Designing a nanobody against a Staphylococcus helix-turn-helix protein

The target is a helix-turn-helix domain-containing protein from Staphylococcus: METLNNILATNIRVAMAKENISITKLHLITGVARSSITDYRKGAVKQINLANLNKIANALNTKVSSLFLEGDSNGTNNHTTNQSGS

The starting nanobody, numbered sequentially like the target: QVQLQESGGGLVQPGGSLRLSCSASGSSISGYSMGWYRQALGKQRELVANITSTGFTHYIDSVKGRFTISRDNAKNMVYLQMNSLKPEDTAVYFCNADRYSEDDDDDDYYYWGQGTQVTVSS

Here is the predicted structure of the unmutated complex.
Amino acid sequence: METLNNILATNIRVAMAKENISITKLHLITGVARSSITDYRKGAVKQINLANLNKIANALNTKVSSLFLEGDSNGTNNHTTNQSGS
Amino acid sequence: QVQLQESGGGLVQPGGSLRLSCSASGSSISGYSMGWYRQALGKQRELVANITSTGFTHYIDSVKGRFTISRDNAKNMVYLQMNSLKPEDTAVYFCNADRYSEDDDDDDYYYWGQGTQVTVSS
């Protein structure tokens, strides 16, 4: 049931960690409200605004279609940030 | 943790060029998204350009095609090449370092330099 939202949220968090972009920086790059970005990355959105999602994907150097792919493309490593380790 | 120092600002005629440099110390910038912001007199600070930790770049529309951000992780430097300068580019330019946090409230990874003045006058 919220599998699509969870896939999207995971991929956004992974992309943010890969690029090392904070919520604040993503908001400043895209103009998308901080609360909306938070909802996207937590899987809390009820409806997806495709224009905003496209801005987020572009800022994260990825495509909207890639944000809906299940699992990490490499399949083995988690992209959990180095936040706890660095 | 990260200390940032900007240089390369100055007075230039419209159509001219400047190259801003940002020297980082305290930590490597390799794990940071780096940016240039500007603040004109009486205005809010605005993003100009950003370069992610993987080298992906973003620009505001008003500087696209004229400004180029780059980074040299080995030298711990970030640059902003500014071409075809216009009077509206006049501002104090700030270097910024930022990195991702799982904690939405964690501002500890958002660092600023002191700024360098760019003045474009006819």

All structures and effects described here are a model's predictions, plausible but untested by experiment.

1. What does T54H do? Binder Thr54, in CDR2, packs against target Lys18 and Glu19 and hydrogen-bonds to Glu19. Result: a predicted loss against the starting design, which remains the current lead. Histidine touches Lys18 and bonds to its backbone but leaves Glu19, suggesting that threonine's short hydroxyl-bearing side chain fits better.

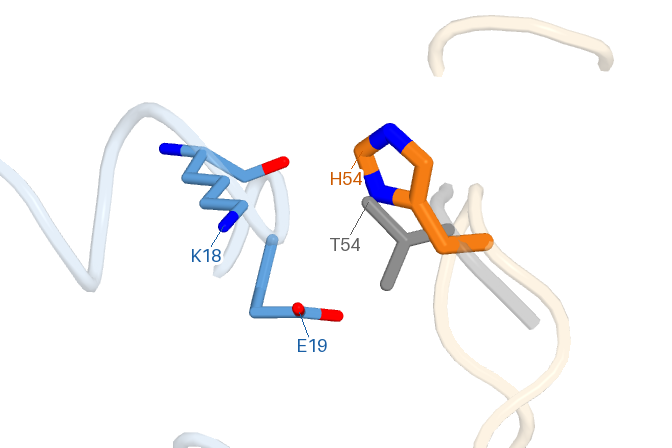
T54H beside target Lys18 and Glu19, with the old side chain gray, the new one orange and target residues blue. These views use one predicted model apiece and draw its polar contacts as dashes; a bond that most other predictions lack is treated as absent in the text.

2. How do D98Q, S101L and E102D fare together? In CDR3, Asp98 hydrogen-bonds to target Ser22 and packs on Lys25, Ser101 grazes target Arg41, and Glu102 bonds to that arginine through its backbone. Result: the modelled interaction gets much weaker, with no reliable pose. Removing a negative charge near Lys25 may contribute, but no mutation is isolated.

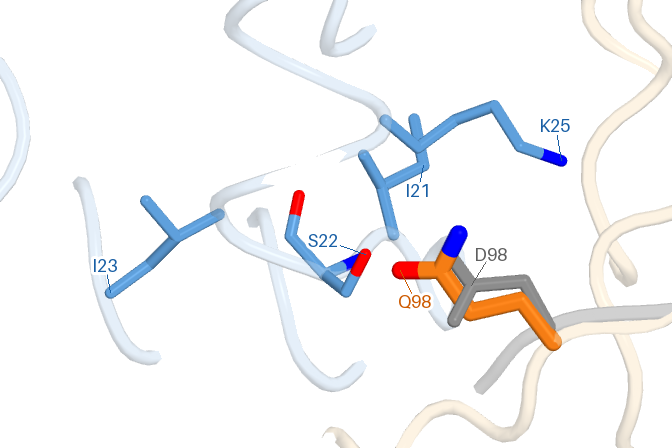
D98Q near target Ser22 and Lys25, superimposed on the lead's pose.

3. What about G31R, Y100T and D104E? The backbones of Gly31 (CDR1) and Tyr100 (CDR3) bond to target Asn20. Tyr100 also covers target Met16, Ala17, Asn20 and Ile21, while binder Asp104 touches Ile23 and forms salt bridges with Arg41 and Lys42. Result: a large predicted loss. The model cannot place this mutant confidently, and any of the mutations could be responsible.

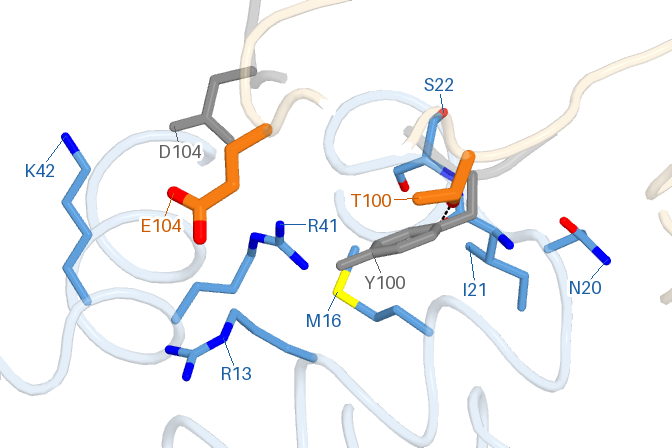
Y100T and D104E with target Met16, Asn20, Arg41 and Lys42.

4. What happens with T54A? Alanine removes the hydroxyl and methyl that binder Thr54 presents to target Lys18 and Glu19. Result: the modelled interaction weakens sharply, and the pose becomes uncertain. Like histidine, alanine probably cannot replace threonine's hold on Glu19.

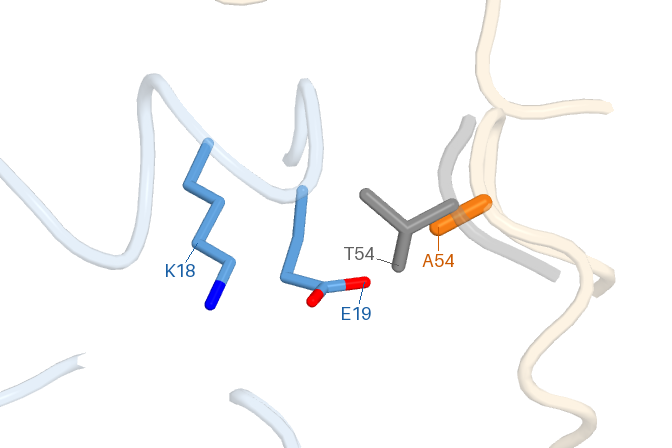
T54A beside target Lys18 and Glu19.

5. How does the set T54Y, H58V and D104Q perform? Thr54 meets target Lys18 and Glu19, and Asp104 pairs with Arg41 and Lys42. Binder His58, in CDR2, packs on target Ile29 and Ala59 and bonds to the Ala59 backbone. Result: the predicted loss is large, with no dependable placement. Three polar contacts are at risk together, so blame cannot be apportioned.

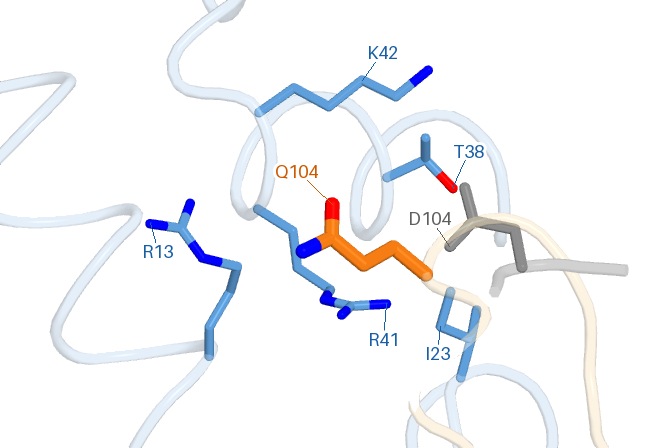
D104Q near target Ile23, Arg41 and Lys42.

6. What is the effect of H58S? The binder's histidine ring spans target Ile29 and Ala59, both in helices. Result: the modelled interaction gets weaker. Serine makes no lasting contact, and binder Thr52 leaves target Ile21. Serine is probably too small to cover this nonpolar patch.

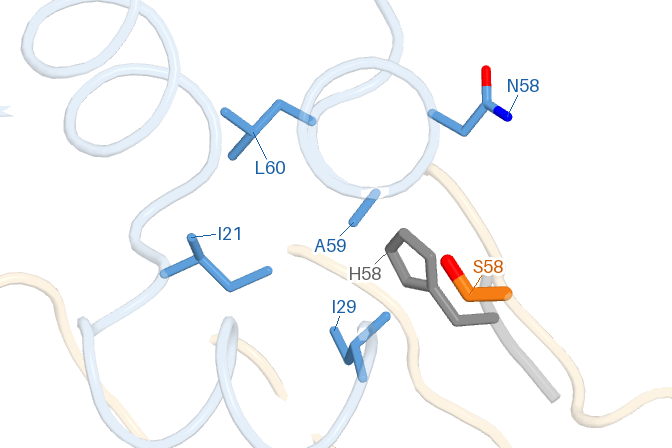
H58S near target Ile21, Ile29 and Ala59.

7. Where do G31A, Y100P and S101N lead? Gly31 bonds to target Asn20, Tyr100 covers Met16, Ala17, Asn20 and Ile21, and Ser101 brushes Arg41. Result: to a predicted loss. Ala31 keeps its bond, but Pro100 touches only target Asn20, Ile21 and Ser22, and several CDR2 contacts disappear. Proline lacks both an aromatic ring and a backbone NH, which may explain part of the loss.

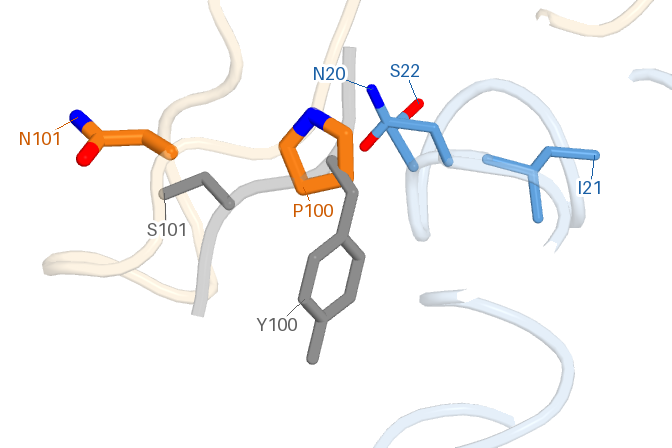
Y100P and S101N near target Asn20, Ile21 and Ser22, with the earlier binder superimposed on the mutant's pose.

8. What comes of S101G, E102I and Y110W? In CDR3, Ser101 lies at the edge of target Arg41, the Glu102 backbone bonds to it, and Tyr110 rests on target Thr24. Result: a weaker modelled interaction. Trp110 adds contact with target Leu28, but Gly101 and Ile102 hold nothing steadily, and binder Thr54 slips off Lys18. The extra packing may not offset these losses.

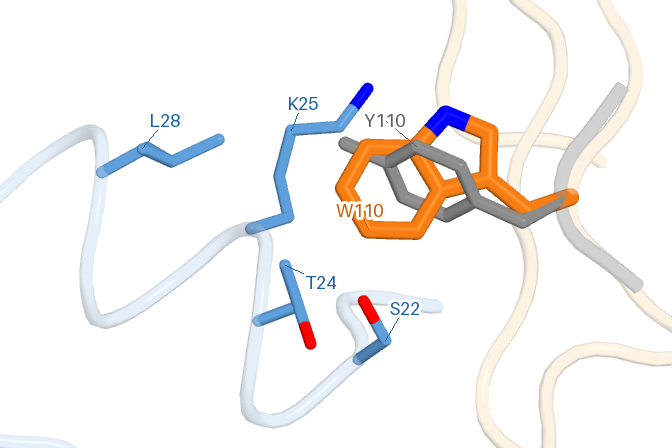
Y110W near target Thr24 and Leu28.

9. What does G31A do alone? Binder Gly31 contacts target Asn20 through its backbone. Result: essentially no predicted change, so the lead stays. Alanine keeps the bond, and a few added contacts elsewhere bring no clear benefit. This points to the other two mutations as the source of mutant 7's loss.

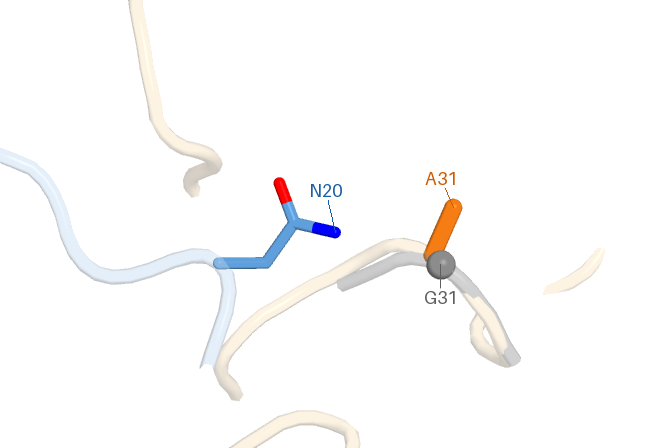
G31A beside target Asn20.

10. How do S53F, T54Y and Y100N play out? Ser53, in CDR2, bonds to the backbones of target Lys18 and Glu19. Thr54 meets the same pair, and Tyr100 covers the patch around Met16. Result: a large predicted loss, without a trustworthy pose. Two new rings may crowd the end of the target's helix, though losing Tyr100 could matter as much.

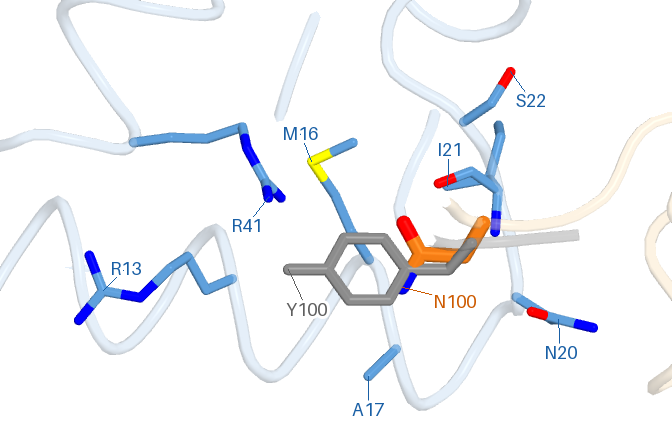
Y100N near target Met16, Ala17, Asn20 and Ile21.

11. What follows from G31F, N50Q and R99K? Gly31 bonds to target Asn20. Asn50, in CDR2, bonds to target Lys25 and packs on it and Ile29, while Arg99, in CDR3, skims Asn20 and Ser22. Result: the modelled interaction gets far weaker, and no convincing complex emerges. Added bulk at 31 or extra length at 50 might be the cause.

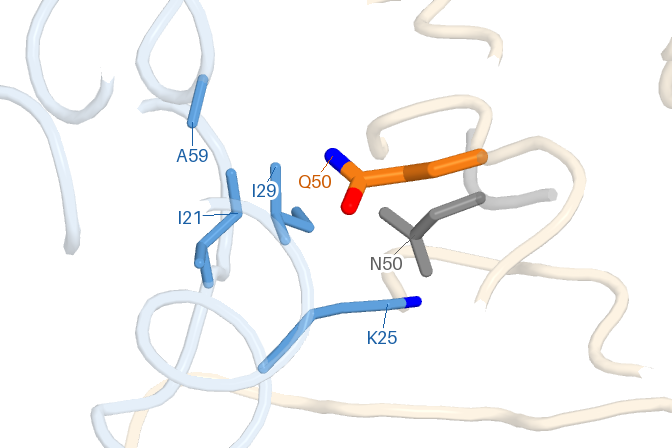
N50Q near target Lys25 and Ile29.

12. What does F56E change? Binder Phe56, in CDR2, packs against Asn61 in a target loop. Result: the predicted loss is large, and the binder's position becomes uncertain. Glutamate gives up a flat nonpolar surface and brings negative charge near target Glu19, and either could be costly.

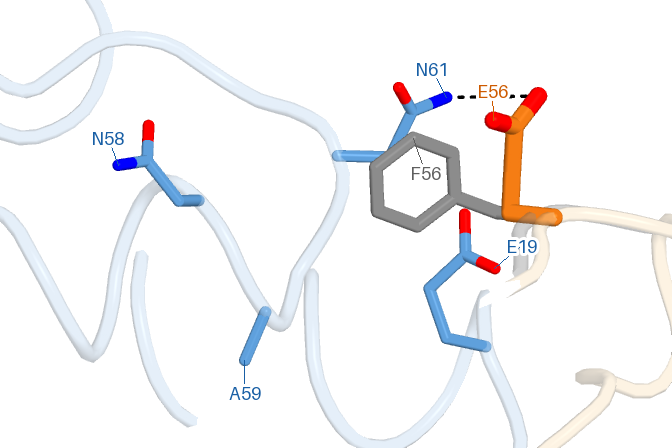
F56E near target Glu19, Ala59 and Asn61.

13. How does T52Y fare? Thr52, in CDR2, hydrogen-bonds to target Glu19 and packs on it and Ile21. Result: a predicted loss. Tyrosine reaches target Ala59 and bonds to its backbone, but position 52 and neighbouring Ser53 both lose their hydrogen bonds to Glu19. The ring seems to gain reach by disturbing a close polar fit.

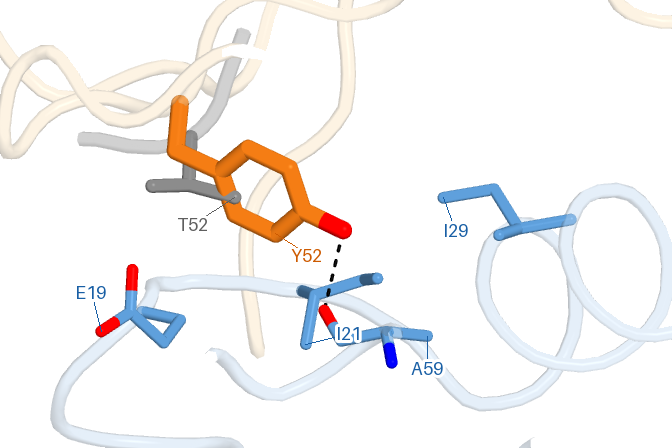
T52Y among target Glu19, Ile21 and Ala59.

14. What is the effect of Y100F? This removes only the hydroxyl from the binder ring covering target Met16, Ala17, Asn20 and Ile21. Result: the modelled interaction gets weaker. Phenylalanine keeps those contacts except Ile21. The hydroxyl may help seat the ring, although the contacts do not show how.

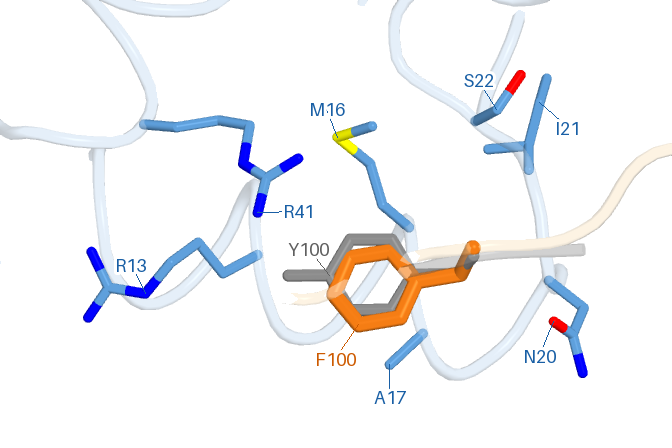
Y100F near target Met16, Ala17, Asn20 and Ile21.

15. What happens with H58W? Binder His58 packs on target Ile29 and Ala59 and bonds to the latter's backbone. Result: a predicted gain, and this mutant becomes the current lead. Tryptophan touches only Ile29, but framework Leu47 now meets target Lys25 and Leu28, and Phe56 reaches Ala59. Despite the lost hydrogen bond and some lost packing nearby, the broad ring probably suits this nonpolar patch better.

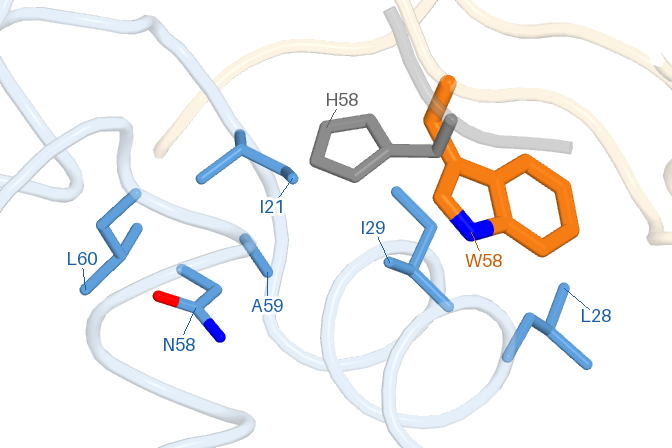
H58W near target Leu28, Ile29 and Ala59.

16. How does W58Y compare? The lead's Trp58 rests on target Ile29. Result: the modelled interaction weakens, so tryptophan stays. Tyrosine also touches Ile29, while CDR3 contacts rearrange and binder Asp98 loses a salt bridge to target Lys25. The smaller, more polar ring may cover the patch less well.

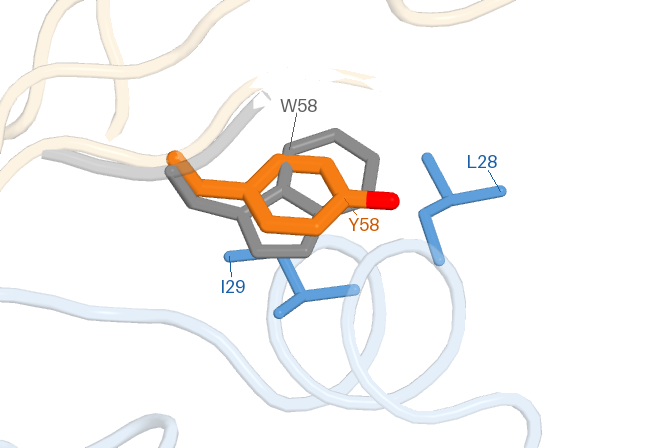
W58Y beside target Leu28 and Ile29.

17. What do G31S, S101H and Y110S do together? In the current lead, the backbones of Gly31 and Ser101 bond to target Asn20 and Arg41 respectively, and Tyr110 packs on Thr24. Result: a predicted gain, and all three are carried forward. Ser31 keeps its bond, His101 only grazes Arg41, and Ser110 makes no steady contact. Binder Ser33 gains a backbone bond to target Lys25, but the contacts do not clearly explain the gain or single out a mutation.

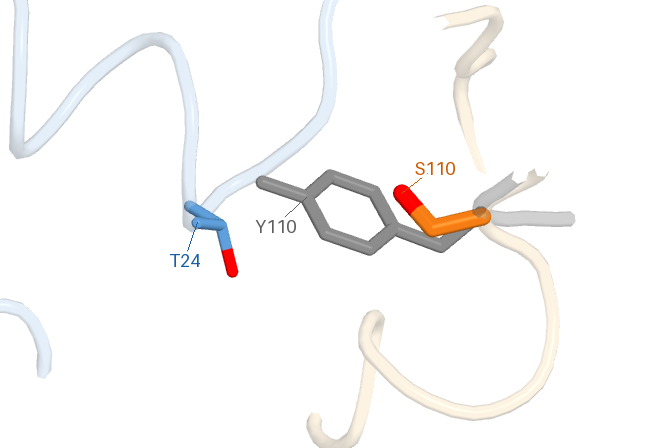
Y110S near target Thr24.

18. What about S31I, S33K and D107Q? In CDR1, the backbones of Ser31 and Ser33 bond to target Asn20 and Lys25 respectively, while Asp107, in CDR3, lightly touches Thr24. Result: a large predicted loss, with no settled pose. A new lysine near target Lys25 could be repelled, but the other mutations may contribute.

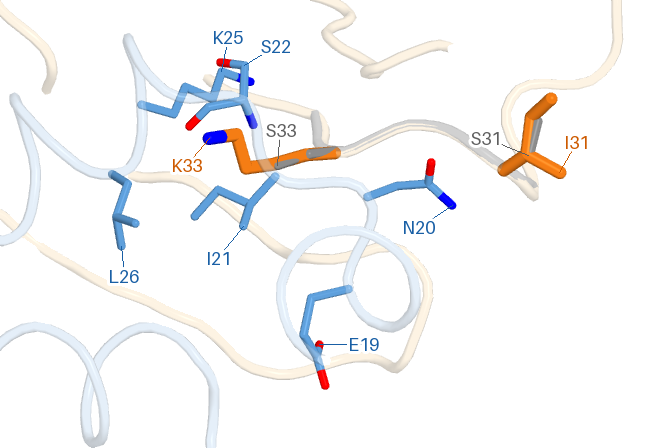
S31I and S33K near target Asn20 and Lys25, superimposed on the lead's pose.

The best design is mutant 17, carrying G31S, H58W, S101H and Y110S. It shows a large predicted gain over the start, with moderate confidence in its interface.

Its sequence: QVQLQESGGGLVQPGGSLRLSCSASGSSISSYSMGWYRQALGKQRELVANITSTGFTWYIDSVKGRFTISRDNAKNMVYLQMNSLKPEDTAVYFCNADRYHEDDDDDDYSYWGQGTQVTVSS

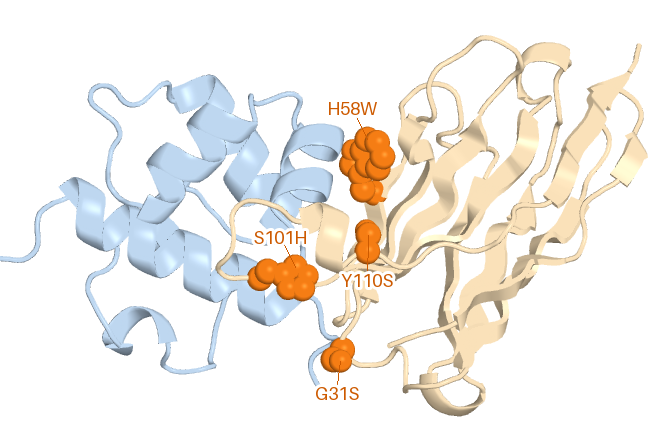
The final complex, with the target pale blue, the binder pale orange and side chains changed from the start as orange spheres.

What does this target want from a binder? At target Lys18 and Glu19, the predictions favor small hydroxyl-bearing residues: Thr52, Ser53 and Thr54. They also favor three aromatics: Trp58 on target Ile29, Phe56 on Ala59 and Asn61, and Tyr100 on Met16, Ala17 and Asn20. In the final model, Tyr100 also hydrogen-bonds to target Arg41.

The target's positive charges meet polar or acidic partners, though these were not tested singly. Binder Asn50, Asn96, Asp98 and the Ser33 backbone surround Lys25, while Asp104 pairs with Arg41 and Lys42. Framework Tyr37 and Leu47 cover target Leu28. Binder position 31 works through its backbone and accepts small residues, and 110 need not be aromatic.

The predictions argue against a bulky ring at 52, replacing Thr54, an acid at 56, shrinking Trp58 or removing the Tyr100 hydroxyl. Extra contacts alone do not ensure a predicted gain, especially when they cost the hydrogen bonds to target Glu19.